User: What surface of acyl carrier protein from Pseudomonadota does this antibody Fv cover?
Target: MEFDKNAIKEICLRVIEMEEDEIGMDEEFRSFSHIDSLKALDLMTEIERHFQIKLPEKILREFETINGVIAAVERHVSAETMVS
Starting design: VH: DVQLQESGPSLVKPSQTLSLTCSVTGDSISSDGWSWIRKFPGNRLEYMGYVSAFGIAYYNPSLKSRISITRDTSKNQYYLDLNSVTTEDTATYYCANSRLDYWGQGTLVTVSA VL: DIVLTQSPATLSVTPGNSVSLSCRASQSIDIRLHWYQQKSHESPRLLIKYVDILESGIPSRFSGSGSGTDFTLSINSVETEDFGMYFCQQSWGPDYTFGGGTKLEIK

Co-folded model of the target and the binder:
Amino acid sequence: MEFDKNAIKEICLRVIEMEEDEIGMDEEFRSFSHIDSLKALDLMTEIERHFQIKLPEKILREFETINGVIAAVERHVSAETMVS
Amino acid sequence: DVQLQESGPSLVKPSQTLSLTCSVTGDSISSDGWSWIRKFPGNRLEYMGYVSAFGIAYYNPSLKSRISITRDTSKNQYYLDLNSVTTEDTATYYCANSRLDYWGQGTLVTVSA
Amino acid sequence: DIVLTQSPATLSVTPGNSVSLSCRASQSIDIRLHWYQQKSHESPRLLIKYVDILESGIPSRFSGSGSGTDFTLSINSVETEDFGMYFCQQSWGPDYTFGGGTKLEIK
């Protein structure tokens, strides 16, 4: 399965309201005061709609950086494909 | 500030296609996802579906492939097409963003012979 | 489908009094429950997201509580502009659903 990592990156940037040059892919969201737990929930919801899946609440623990989100969602999507 | 405005016919005959347009101002439709919701007589709300910021659509299974949601980024508009309507499709139709925090004013569509 | 059951269907209140509106989900939806107000001839207006987070511009007399299957919208000291319909909505999965609504009307 081809996984669209760029789509997740663009979703992250839109939800956290930042431009690509304002945050590094491994830079922690918590270092930015405007990124709060509500934005993490919004991010999870937007990703669920993009992939048409349900993400477990525990995945939020891995939503610490843009790369962290990409990796966590990739693992979850890969696990769902194997079950089906 | 984002604003949404529905437009289209107020009366549609059974078996025809209901077609609505949502015009978005104050933001690019490429920066969000966009939904259609309808409210039946008797105040029941139904989420119909959306088109994502990437142009990928999701549809409520209850609409049985009768529904199509598309967009035209050059016009900053997105569209609802509902095929083969019956009187049960009479409702007020709303466009909204994906988070449902910006809504259009709504447009009443009556399906009647 | 996740069914949201709102009660009561109609609630009559004298302005100045406080009220609570119930929303019950047919399965656990954790905290993915949102509240909307709709006045006559207006579109729905988001009041509260994720159970208890007030949307910008919403008066502090509105509050929410609950988790899992049972949720409550509370209005402390109802004002005349608060009369109208109130809906809950779940975002547990991509198939969003709404409750049947509670009509808040003047007693």

Advisor: It covers the target's helical stretch from L38 to H50, the following loop through to E57, and a neighbouring helix bearing E10, I11 and R14. Numbering is sequential along each chain, with no antibody scheme. All structures and binding changes here are computed, not measured. Each trial is compared with the parent, the best design so far.

User: The first trial changes heavy Y to S at position 50. What happens?

Advisor: Predicted affinity falls sharply. In CDR-H2, the tyrosine lies against target R49 and hydrogen-bonds to its backbone. The variant has no reliable pose, but serine is probably too short for either role.

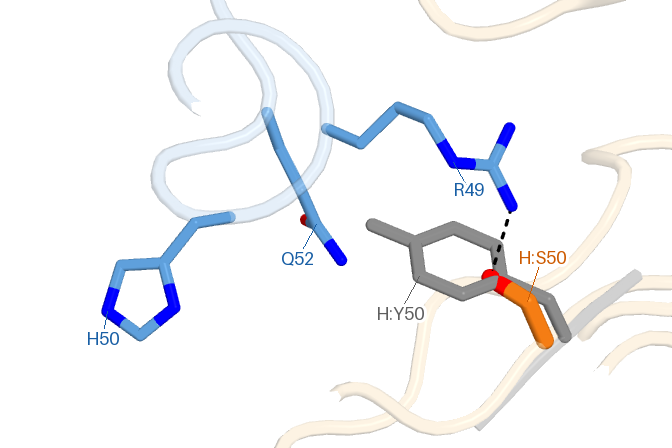
Heavy Y to S at position 50 near target R49, H50 and Q52, with the old side chain gray, the new one orange and target residues blue. Only one of the repeated predictions is pictured each time, with dashes for its possible hydrogen bonds; the discussion ignores those that don't recur across predictions.

User: And light Y to D at position 96?

Advisor: That is expected to hurt badly. This CDR-L3 tyrosine also rests on target R49 and hydrogen-bonds to it. The new arrangement is uncertain, but a short carboxylate seems a poor replacement for a bulky side chain, even beside an arginine.

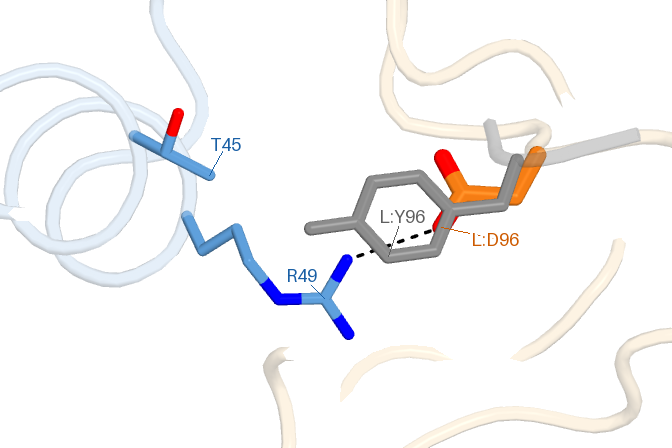
Light Y to D at position 96, with target T45 and R49.

User: What about heavy Y to R at position 50 with light P to K at position 94?

Advisor: The predicted effect is strongly negative. Heavy Y50's ring on target R49 is gone, as is light P94, which touches target Q52. Added positive charge near R49 may be unwelcome, but no dependable pose emerges, and neither substitution can be blamed alone.

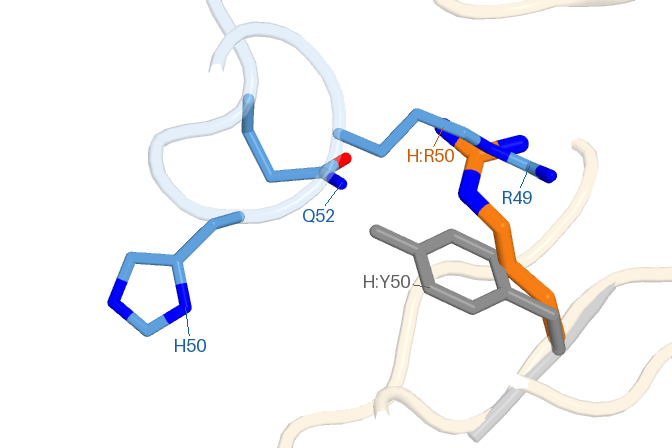
Heavy Y to R at position 50, laid onto the parent's pose, with target R49, H50 and Q52.

User: How does light R to K at position 32 fare?

Advisor: Predicted affinity falls. This CDR-L1 arginine contacts target M44 and K54, forms salt bridges with E48 and E57, and hydrogen-bonds to the L55 backbone. Lysine's placement is unresolved. It keeps the charge, so arginine's reach and multiple hydrogen-bond donors probably matter.

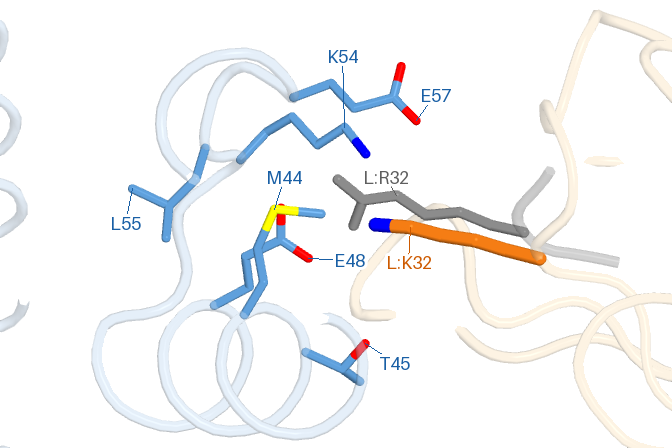
Light R to K at position 32, with target M44, E48, L55 and E57 among the residues shown.

User: Next is light Y to I at position 96.

Advisor: It is predicted to be harmless, with about the same affinity. Isoleucine only grazes target R49 and loses the hydrogen bond. Elsewhere, heavy Y58 gains a bond to the target H50 backbone, and heavy R99 is no longer near the like charge of target R14. These shifts may compensate, and the tyrosine's hydroxyl looks dispensable. The parent stays.

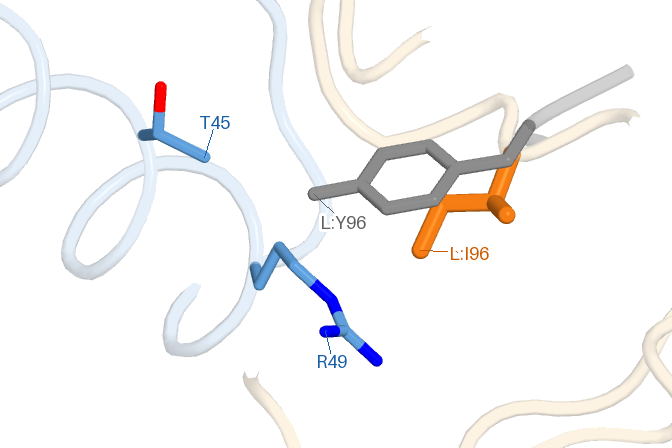
Light Y to I at position 96, beside target T45 and R49.

User: Suppose heavy Y to Q at position 58 accompanies light P to K at position 94?

Advisor: The pair is predicted to be very harmful. Both original residues press against target Q52, and flexible polar replacements may cradle it less well. Without a trustworthy pose or separate tests, that remains a guess.

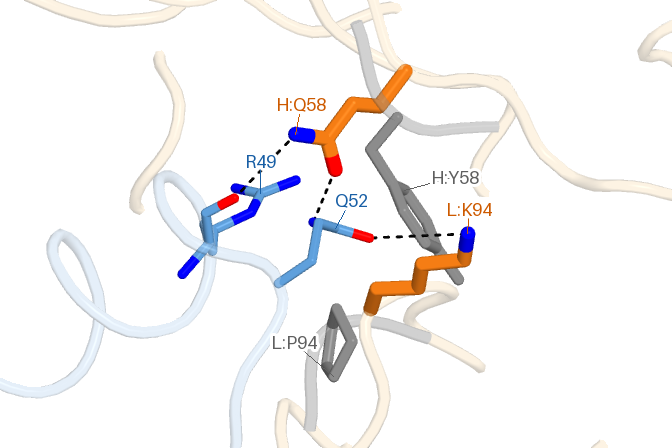
Heavy Y to Q at position 58 and light P to K at position 94, with target R49 and Q52.

User: And heavy D to N at position 32 with light W to L at position 92?

Advisor: Predicted affinity drops steeply. In the parent, heavy D32 forms a salt bridge with target R14, although close to acidic E46, while light W92 lies against target K54. The variant gives up both charge and ring, and its uncertain pose cannot show which matters.

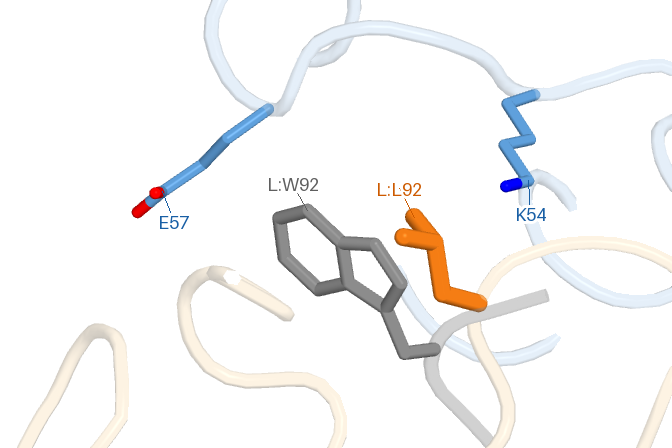
Light W to L at position 92, with target K54 and E57.

User: What does heavy Y to E at position 58 do?

Advisor: It is expected to hurt. No clear binding geometry emerges, but glutamate lacks the flat face that this CDR-H2 tyrosine offers target Q52.

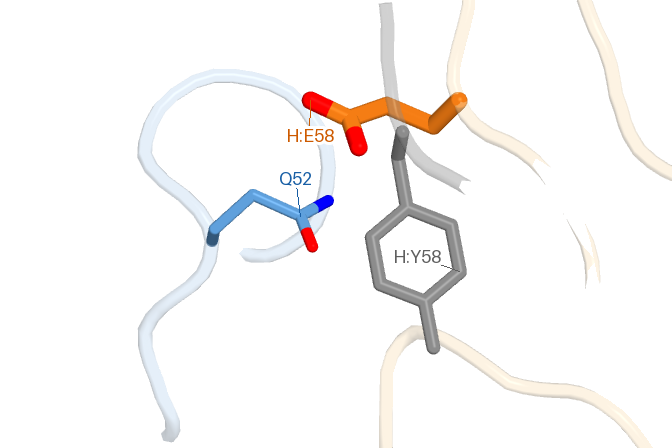
Heavy Y to E at position 58, beside target Q52.

User: What about light D to E at position 30?

Advisor: Predicted affinity rises greatly, and this becomes the parent. The CDR-L1 aspartate touches target E57 despite their like charges. Glutamate stays nearby without packing against it, while light I31 picks up E57 and heavy R99 meets target D42. Target R14 loses its bonds to heavy S31 and D32, along with its unfavorable proximity to heavy R99. The longer side chain may let the Fv settle differently, though the contacts do not clearly explain so large a gain.

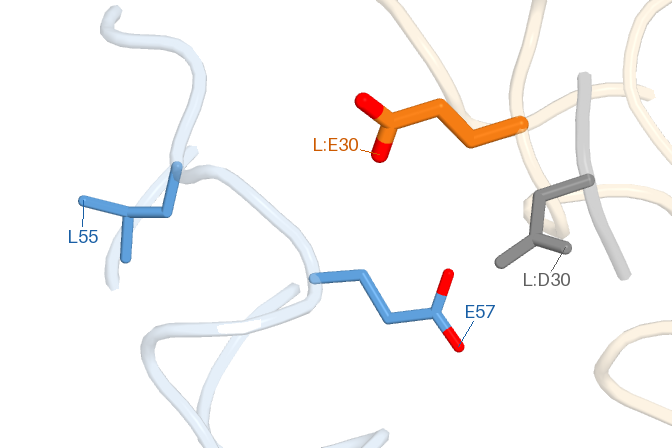
Light D to E at position 30, with target L55 and E57.

User: And heavy R to H at position 99?

Advisor: The predicted effect is positive, so it carries forward. In CDR-H3, arginine packs only against target D42. Histidine keeps that contact, adds T45 and E46, and hydrogen-bonds to E46. A compact polar ring seems to fit this acidic helix face better than a long cation.

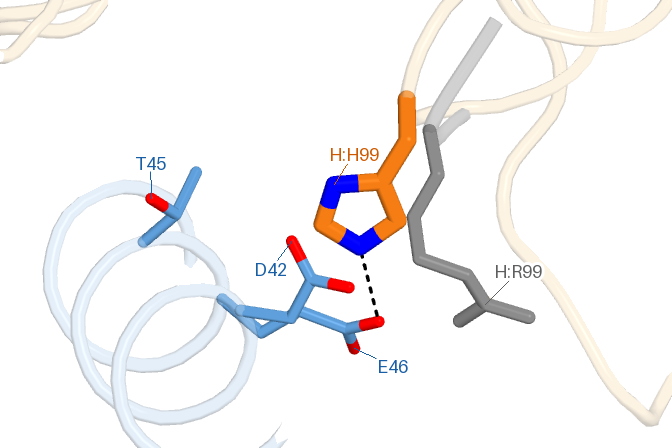
Heavy R to H at position 99, with target D42, T45 and E46.

User: How about light R to D at position 32?

Advisor: That is expected to hurt severely. The parent's arginine still engages target M44, E48 and the L55 backbone. Aspartate cannot be placed with confidence, but it would likely repel E48 and cannot donate the backbone hydrogen bond.

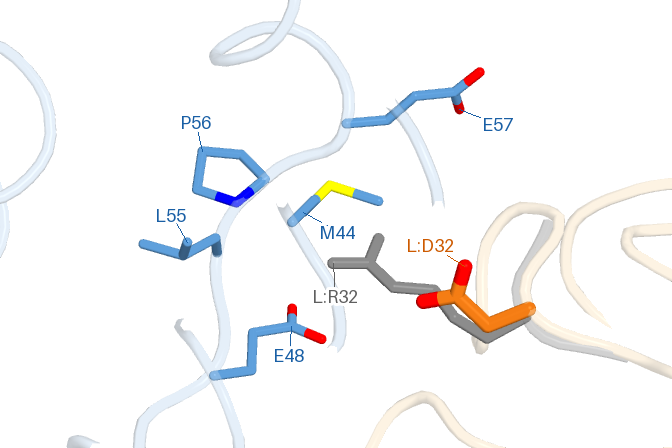
Light R to D at position 32, laid onto the parent's pose, with target residues including M44, E48 and L55.

User: Now light W to L at position 92 with light Y to W at position 96?

Advisor: Together they are predicted to be helpful, and both enter the parent. Leucine keeps the contact with target K54. Tryptophan at 96 gives up the hydrogen bond to target R49 but spreads over both R49 and T45, and the light G93 backbone gains a bond to target E48. Redistributing bulk within CDR-L3 may improve the fit, though the credit cannot be divided.

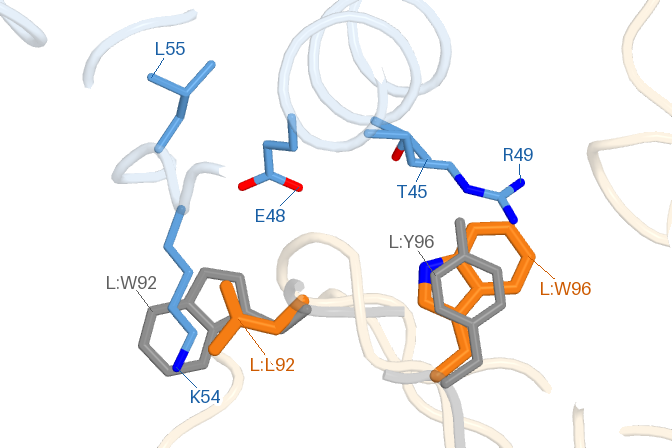
Light W to L at position 92 and Y to W at position 96, with target T45, E48, R49, K54 and L55.

User: Does light V to A at position 51 matter?

Advisor: Predicted affinity is essentially unchanged. Neither side chain at this CDR-L2 position makes lasting contact with the target, and the parent keeps valine.

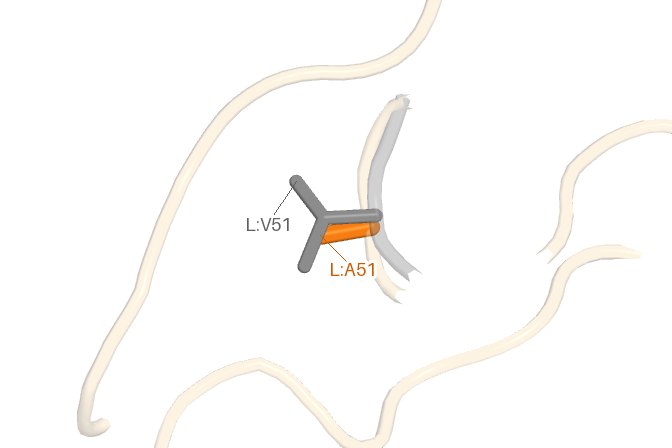
Light V to A at position 51, with no target residue close enough to show.

User: What about light Y to E at position 50 with light L to N at position 92?

Advisor: The predicted effect is heavily negative. The CDR-L2 tyrosine covers target L38, L41 and D42, and hydrogen-bonds to D42, T45 and the L41 backbone. Glutamate retains only the packing on L41. Asparagine adds a hydrogen bond to target K54, and light E30 gains a salt bridge there, but light R32 loses its bond to the target L55 backbone. Trading a ring for an acid near D42 is a plausible cause, though not isolated.

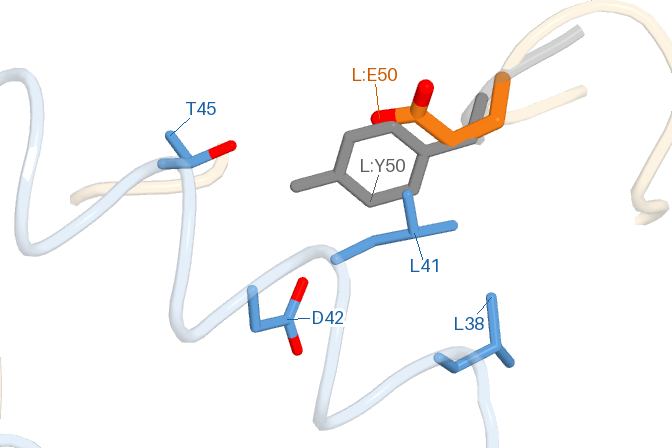
Light Y to E at position 50, with target L38, L41, D42 and T45.

User: And heavy H to R at position 99 with light W to Y at position 96?

Advisor: Predicted affinity falls a long way. Arginine merely brushes target D42 and E46, losing histidine's hydrogen bond. Tyrosine regains its bond to target R49 but leaves T45, and light K49 loses a salt bridge with target D42. New hydrogen bonds elsewhere apparently cannot offset the two reversions' looser fit on the helix.

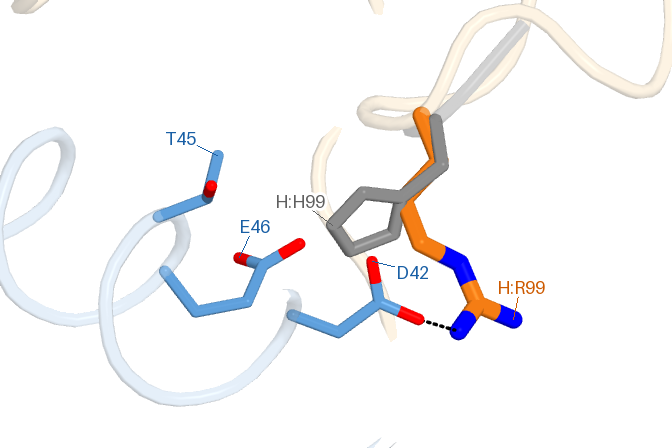
Heavy H to R at position 99, with target D42, T45 and E46.

User: What happens with light L to A at position 92?

Advisor: It is predicted to be harmful. Alanine scarcely reaches target K54, and light G93 loses its backbone bond to target E48. Leucine's bulk probably both covers the lysine and positions the loop.

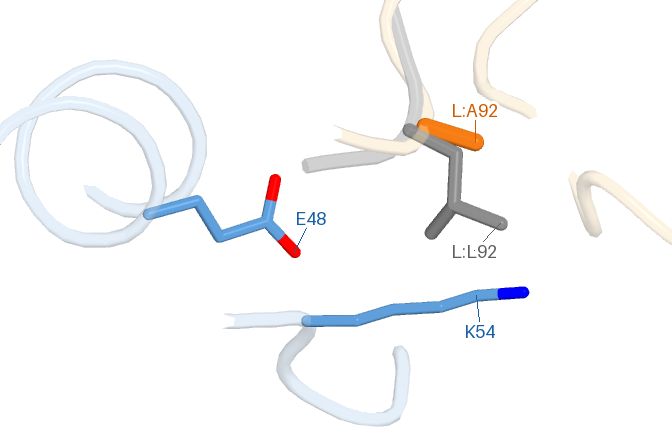
Light L to A at position 92, with target E48 and K54.

User: Which design is best overall?

Advisor: It carries light D to E at position 30, W to L at position 92 and Y to W at position 96, plus heavy R to H at position 99. Its interface is confidently modelled, and its predicted affinity is far above the start's.
Final design: VH: DVQLQESGPSLVKPSQTLSLTCSVTGDSISSDGWSWIRKFPGNRLEYMGYVSAFGIAYYNPSLKSRISITRDTSKNQYYLDLNSVTTEDTATYYCANSHLDYWGQGTLVTVSA VL: DIVLTQSPATLSVTPGNSVSLSCRASQSIEIRLHWYQQKSHESPRLLIKYVDILESGIPSRFSGSGSGTDFTLSINSVETEDFGMYFCQQSLGPDWTFGGGTKLEIK

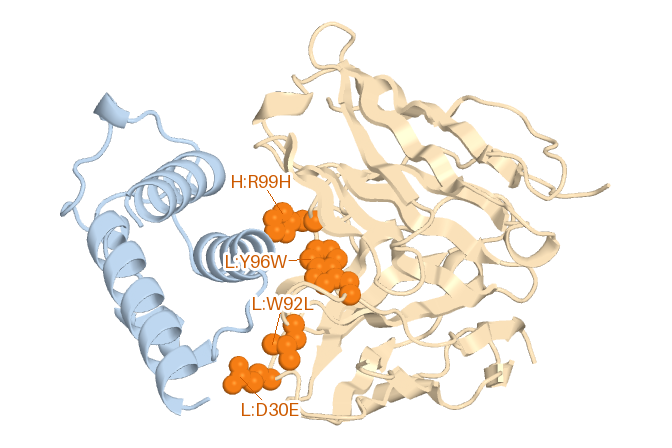
The whole final complex, with the target pale blue, the binder pale orange and side chains that differ from the start as orange spheres.

User: So what does this target want from a binder?

Advisor: The predictions favor broad side chains around its central helix and adjoining loop: tyrosine at heavy 50 against R49, at heavy 58 against Q52, and at light 50 over L38, L41 and D42. Light 96 tolerates isoleucine, but the best design spans T45 and R49 with tryptophan there, paired with leucine at light 92 against K54.

Among polar residues, they favor arginine at light 32 for E48 and the L55 backbone, histidine at heavy 99 for D42, T45 and E46, and glutamate over aspartate at light 30.

They argue against shrinking heavy 50 or light 92 to a tiny side chain, placing acids at light 32, light 96 or heavy 58, and choosing by charge alone: even lysine for arginine at light 32 lowers predicted affinity.